An arginine stands on a helix of this target, a DUF4404 family protein from Gemmatimonadota, a few turns' reach from several acidic side chains. That mixed patch of charge is where our binder, a nanobody, sits.

The target sequence, possibly one domain of the full protein: MTETQERLRQRLSAIHAEALRVHDSPVRADQLSAQIQEIHAGLPDAEVGDEQRIRITGSLEDALRVLRRDDDGREAARHLQAALGQLDGGGPRRPSPFLDD

The starting nanobody: QVQLQESGGGLVQAGGSLRLSCAASGTTFDIRVRGWYRQAPGKERELVAGITILGAAEYADSVKSRFTISRDNAKNTVYLQMNSLKPEDTAVYYCAAFRNLPNGANYWGQGTQVTVSS

Co-folded model of the target and the binder:
Amino acid sequence: MTETQERLRQRLSAIHAEALRVHDSPVRADQLSAQIQEIHAGLPDAEVGDEQRIRITGSLEDALRVLRRDDDGREAARHLQAALGQLDGGGPRRPSPFLDD
Amino acid sequence: QVQLQESGGGLVQAGGSLRLSCAASGTTFDIRVRGWYRQAPGKERELVAGITILGAAEYADSVKSRFTISRDNAKNTVYLQMNSLKPEDTAVYYCAAFRNLPNGANYWGQGTQVTVSS
């Protein structure tokens, strides 16, 4: 199934909102992890740019790490926010090679 | 703070190979995505290859099958093996390191020139 950028944004936004409510709940953390894993598995086929894909992949890996380690939805939400930020860029707006971001 | 040191660039004939290296030092344990970018004169910088700490890799279509990104986590070093080089691969190659956080700092090397003669 090919996932458009807009659908990916909608799914990440919903998961981000749910992550903000997850703390001290292994069941909810497992449910959230399964949703993130599904998005992660679909990223190779998603209609996003190469830079967006690798950056989102890294952010989803980190979100899963903290959920599985700590059941920490708030920390996972920080990583999901970073993933959403890659979609907000829309394309390669790049800093100069002589400037930091 | 993170410092990136590139090496391995140079002049090579079309069809040849080069291996770029990028060693990272400093506060690196929360740097989870590394990549190589390139910029040719008059063009925007573009992603060439990226790799996560878990080994997921992404490549630009123009280099797929010819270039391989890899990492040695014990040495904090990423590599770009460039085979079957073409004149259109001529560019300054930059390594990059990214945190997966909102407002997370991005780090760039100084760049290394790769020139492919026909």

Every structure and outcome here is a model's prediction, and none has been measured at the bench. Residues are numbered sequentially along each chain, not by an antibody scheme.

The arginine is target R55, and the nanobody's F98, in the CDR3 loop, lies against it. CDR2 covers target I54, T57 and E61, while the tip of CDR3 reaches target H79 and A82. Each round changes the best design so far, called the template, and is judged against it. Changes are always to the nanobody.

## Round 1: L101T

Q: What happens with L101T, a smaller, polar residue in CDR3?

A: The prediction is essentially unchanged, so the template stays. Leucine rests against target H79, whereas threonine only grazes target A82 and Q86. The nanobody's N100 picks up a hydrogen bond to target H79, which may offset the lost packing.

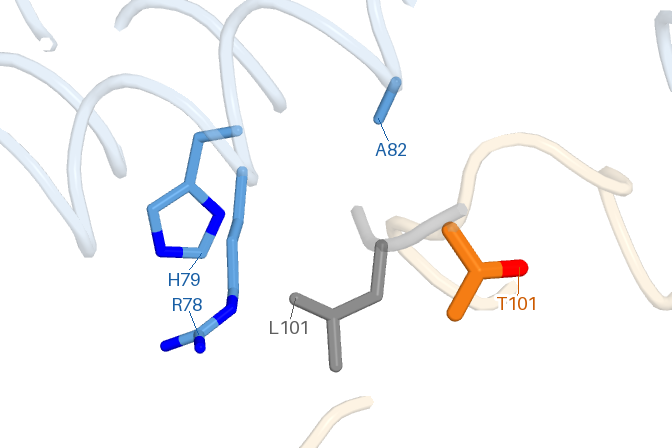
L101T near target R78, H79 and A82, with the old side chain gray, the new one orange and target residues blue. These views use one predicted model apiece and draw its polar contacts as dashes; the text follows the consensus of the predictions, so the two can differ.

## Round 2: R99V

Q: How does CDR3 take R99V, which trades a long, charged side chain for a short, branched one?

A: It is a large predicted loss, and the change is dropped. Arginine only brushes target R55, yet with valine the model cannot place the nanobody reliably. So faint a contact does not explain the result. Valine branches right next to the backbone and might disturb the loop's shape.

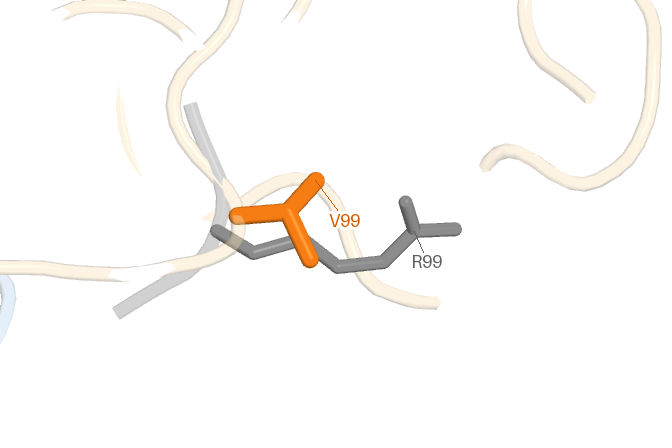
R99V laid onto the template's pose, with no target residue close enough to draw.

## Round 3: N103S

Q: What does N103S do further along CDR3?

A: The two designs come out level, and asparagine stays. Neither side chain keeps a steady contact with the target, so swapping one small polar group for another has little to alter.

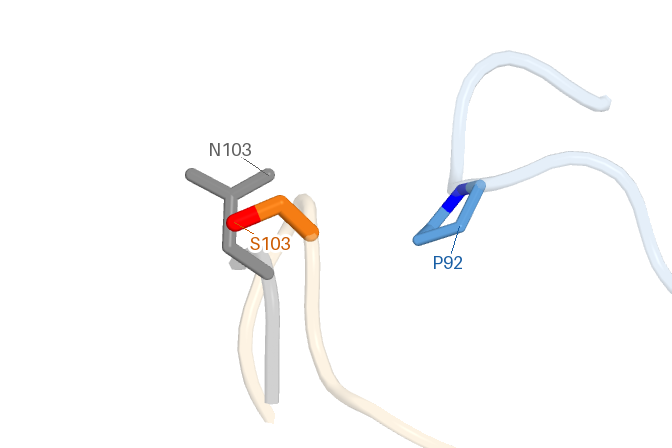
N103S beside target P92.

## Round 4: P102W

Q: And P102W, putting tryptophan at the tip of CDR3?

A: This comes out far behind in the prediction, so proline remains. Proline nestles against target Q81 and A82, while the tryptophan variant has no dependable docking position. The big indole ring may not fit against that helix, or the loop may need proline's constraint.

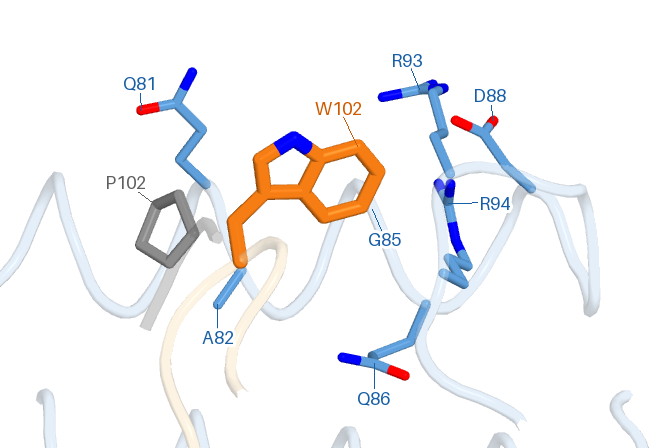
P102W among target Q81, A82, G85, Q86, D88, R93 and R94.

## Round 5: A56S

Q: What comes of A56S, adding a hydroxyl in CDR2?

A: The modelled interaction gets stronger, and S56 joins the template. Alanine merely skims target I54, T57 and E61. Serine donates a hydrogen bond to target E61, which already accepts one from the nanobody's T52. A carboxylate can take several donors, and serine supplies one with little extra bulk, the likely source of the gain.

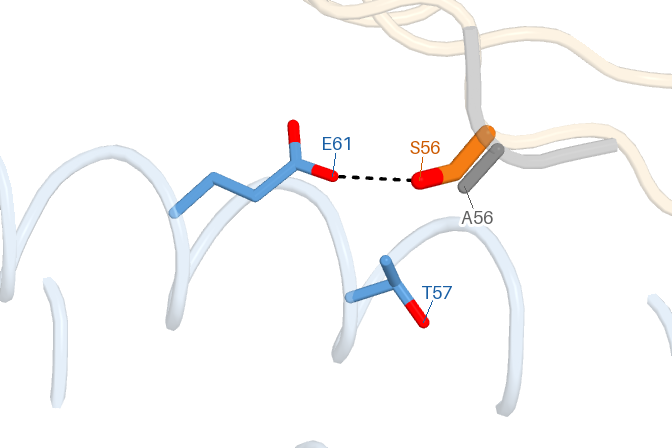
A56S next to target T57 and E61.

## Round 6: N103Y

Q: How does N103Y, an aromatic ring in CDR3, compare?

A: The prediction hardly moves, and the template is kept. Like asparagine and serine, tyrosine finds no lasting partner on the target. In this pose the position seems indifferent to size.

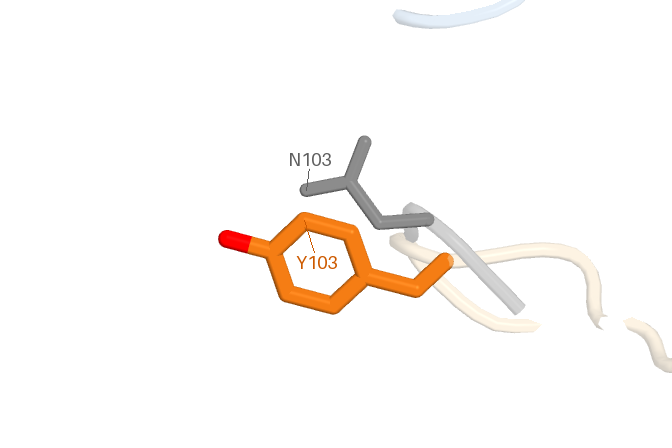
N103Y, with no target residue near enough to show.

## Round 7: N106A

Q: What follows from N106A, trimming an amide late in CDR3?

A: The result is a predicted tie, and alanine is not adopted. Asparagine's hydrogen bond to target R55 goes, leaving alanine in light contact with target P92. However, the backbone of the nanobody's G104 now bonds to target R55, and framework Y94 meets target L99. These may make up the difference.

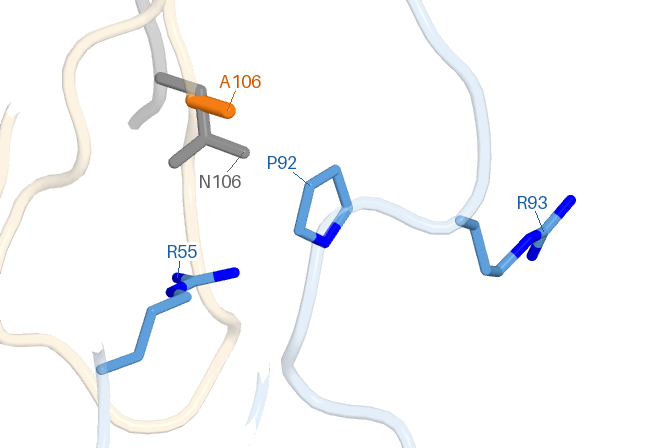
N106A with target R55, P92 and R93.

## Round 8: T52I + A57G + N106R

Q: How does T52I + A57G + N106R fare, spanning CDR2 and CDR3?

A: The modelled interaction gets much weaker, and all three are discarded. No convincing complex emerges. In the template, T52 lies against target I54, T57 and E61 and hydrogen-bonds to the last of these, which isoleucine's side chain cannot do. A57 only brushes target I54, but glycine could loosen CDR2. N106R replaces a hydrogen-bond partner of target R55 with a positive charge. This round cannot separate their effects.

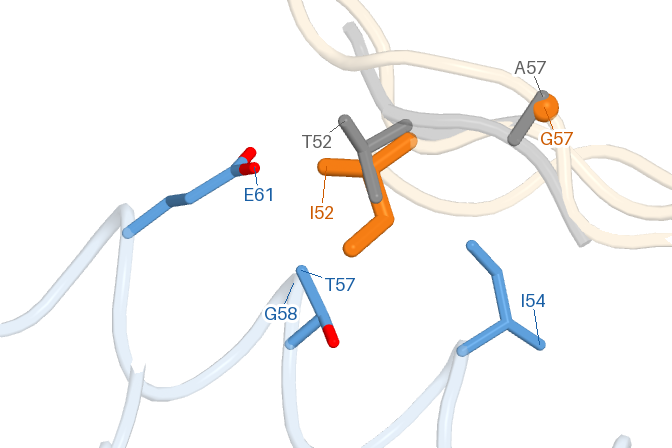
T52I + A57G laid onto the template's pose, with target I54, T57, G58 and E61.

## Round 9: Y59V

Q: What about Y59V, removing a ring at the end of CDR2?

A: There is no real predicted difference, so tyrosine stays. Both residues sit at the fringe of target D50. Elsewhere, the nanobody's N100 gives up a hydrogen bond to target S59 and settles against target G58, while its L101 meets target H79. The ring appears to contribute little.

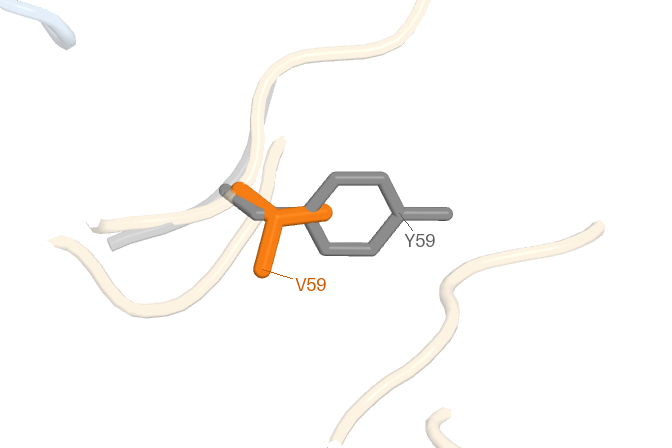
Y59V, with no target residue within drawing range.

## Round 10: E58Q + Y59F + N106R

Q: Where does E58Q + Y59F + N106R land, again spanning CDR2 and CDR3?

A: It comes out ahead in the prediction, and all three enter the template. E58 has a salt bridge with target R53 but sits close to the like charge of target D50. Neutral glutamine gives up both and still lies against target R53 and I54. F59, like tyrosine, hardly reaches target D50. R106 trades the hydrogen bond to target R55 for a salt bridge with target E51, despite the positive target R55 and R93 nearby.

The pose also shifts: the nanobody's F98 takes over packing against target E51 from Y37, and its G104 backbone bonds to target R55. Better charge matching is a plausible reason, though no single change can claim the credit. Evidently R106 can be accommodated, which points suspicion for round 8 toward T52I or A57G.

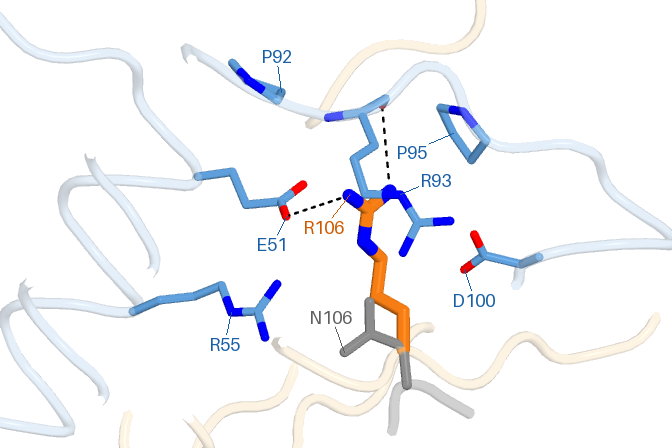
N106R among target E51, R55, P92, R93, P95 and D100.

## Round 11: F98N

Q: What is the effect of F98N, an amide in place of a CDR3 ring?

A: A large predicted loss follows, and phenylalanine is retained. Its ring lies against target E51 and R55, and with asparagine the model finds no trustworthy placement. Charged side chains have greasy stems, and a broad, flat ring probably covers them in a way a small amide cannot.

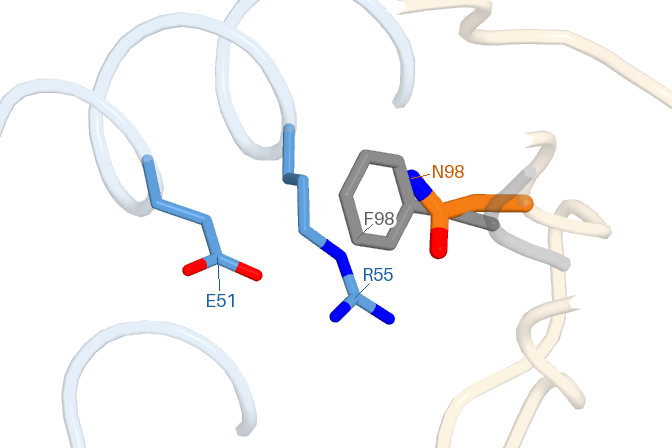
F98N beside target E51 and R55.

## Round 12: G50R

Q: How does the design respond to G50R at the start of CDR2?

A: It falls far behind in the prediction, so glycine stays. Glycine just touches target I54, and the arginine variant has no well-defined bound position. Although target D50 and E51 are close, there is probably no room for a long side chain. A light contact need not mean spare space.

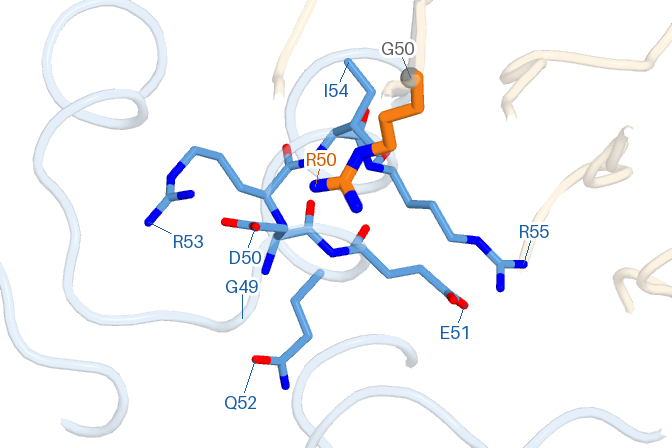
G50R laid onto the template's pose, with target G49 through R55.

## Round 13: G104N

Q: What does G104N bring, adding a side chain in CDR3?

A: It brings a predicted gain, and N104 is carried forward. Asparagine keeps glycine's backbone hydrogen bond to target R55. Its amide also bonds to target Q86 and the backbone of target A82, so one residue now links two helices, which likely explains the improvement.

The loop's other contacts adjust. The nanobody's N100 exchanges hydrogen bonds to target D62 and H79 for one to target Q86, its L101 leans on target R78 and H79, and its P102 leaves target Q81.

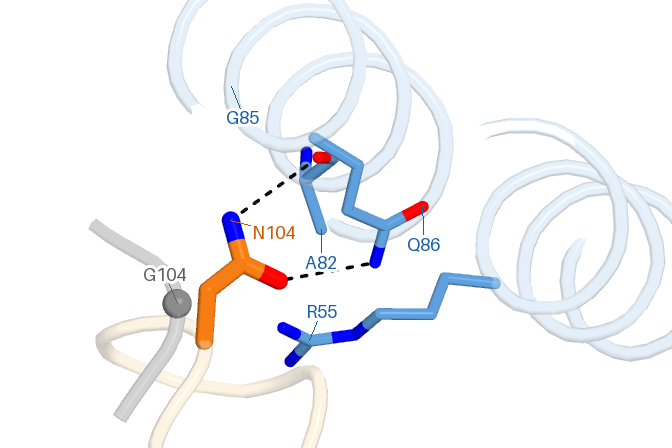
G104N with target R55, A82, G85 and Q86.

## Round 14: R99N

Q: What happens with R99N, a neutral amide in CDR3?

A: The modelled interaction holds steady, and the template stands. Where arginine grazes target R55, N99 bonds to it through the backbone. The nanobody's N100 switches from target Q86 back to D62, and its L101 loses touch with target R78 and H79. These shifts seem to cancel.

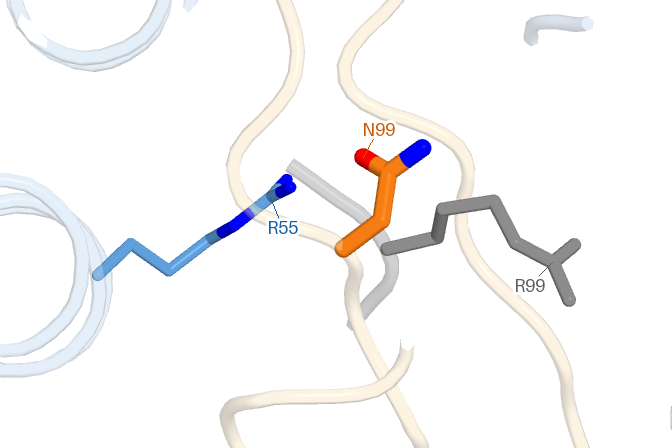
R99N beside target R55.

## Round 15: L101I

Q: How does L101I, leucine's isomer, compare in CDR3?

A: It draws level in the prediction, and leucine is kept. Both rest against target R78 and H79. A new hydrogen bond from the nanobody's R106 to the backbone of target G90 brings no evident benefit.

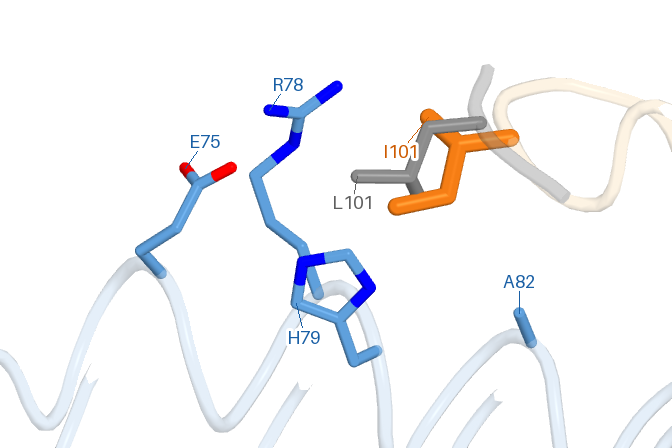
L101I near target E75, R78, H79 and A82.

## Round 16: R99L

Q: What does R99L, a hydrophobic side chain in CDR3, do?

A: The modelled interaction gets stronger, and L99 enters the template. Leucine only grazes target R55, just as arginine does, so its own contacts do not explain the gain. The differences lie elsewhere: framework Y37, Q39 and R45 now gather around target F98, in the target's tail, while the nanobody's R32 loses its packing against target D62.

The effect may be indirect, through the shape of CDR3. Greasiness alone is no explanation, since valine fares badly here, albeit on an earlier template. Arginine, asparagine and leucine all lack valine's branch beside the backbone.

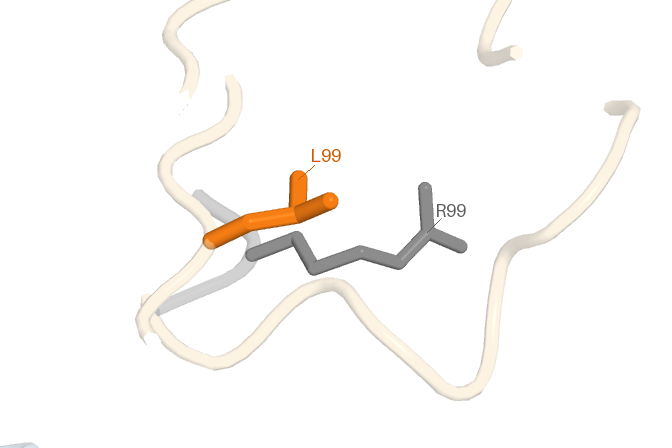
R99L, with no target residue close enough to appear.

## What the target wants

The best design carries A56S + E58Q + Y59F + R99L + G104N + N106R. It comes out far ahead of the start in the prediction, with a confidently modelled interface.

Its sequence: QVQLQESGGGLVQAGGSLRLSCAASGTTFDIRVRGWYRQAPGKERELVAGITILGSAQFADSVKSRFTISRDNAKNTVYLQMNSLKPEDTAVYYCAAFLNLPNNARYWGQGTQVTVSS

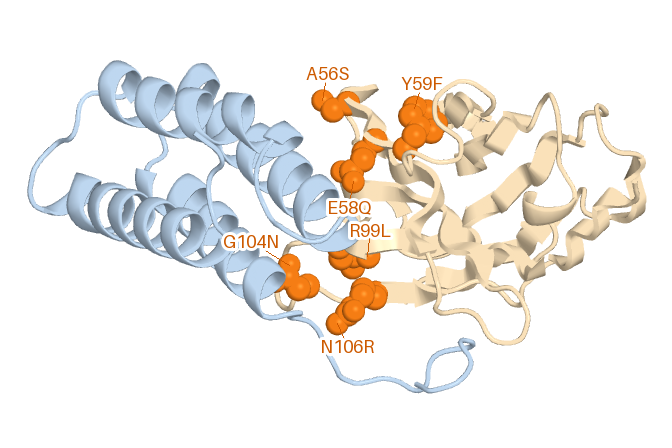
The final complex, with the target pale blue, the nanobody pale orange and the side chains that differ from the start as orange spheres.

The predictions favor an aromatic ring at nanobody position 98, across target E51 and R55, and small hydroxyl donors at 52 and 56 for target E61. They favor an amide at 104 for target A82 and Q86, and leucine at 99. Neutral Q58 near target D50 and positive R106 near target E51 are favored as part of a set. In the final model, the nanobody's R32 and N100 also engage target D62, and framework Y37, Q39, R45, Y94 and W108 cradle target F98.

Nanobody positions 59, 101 and 103 tolerate the replacements tried. The predictions argue against bulk in place of G50 or P102, valine at 99, a small polar residue at 98, and the combination containing T52I + A57G.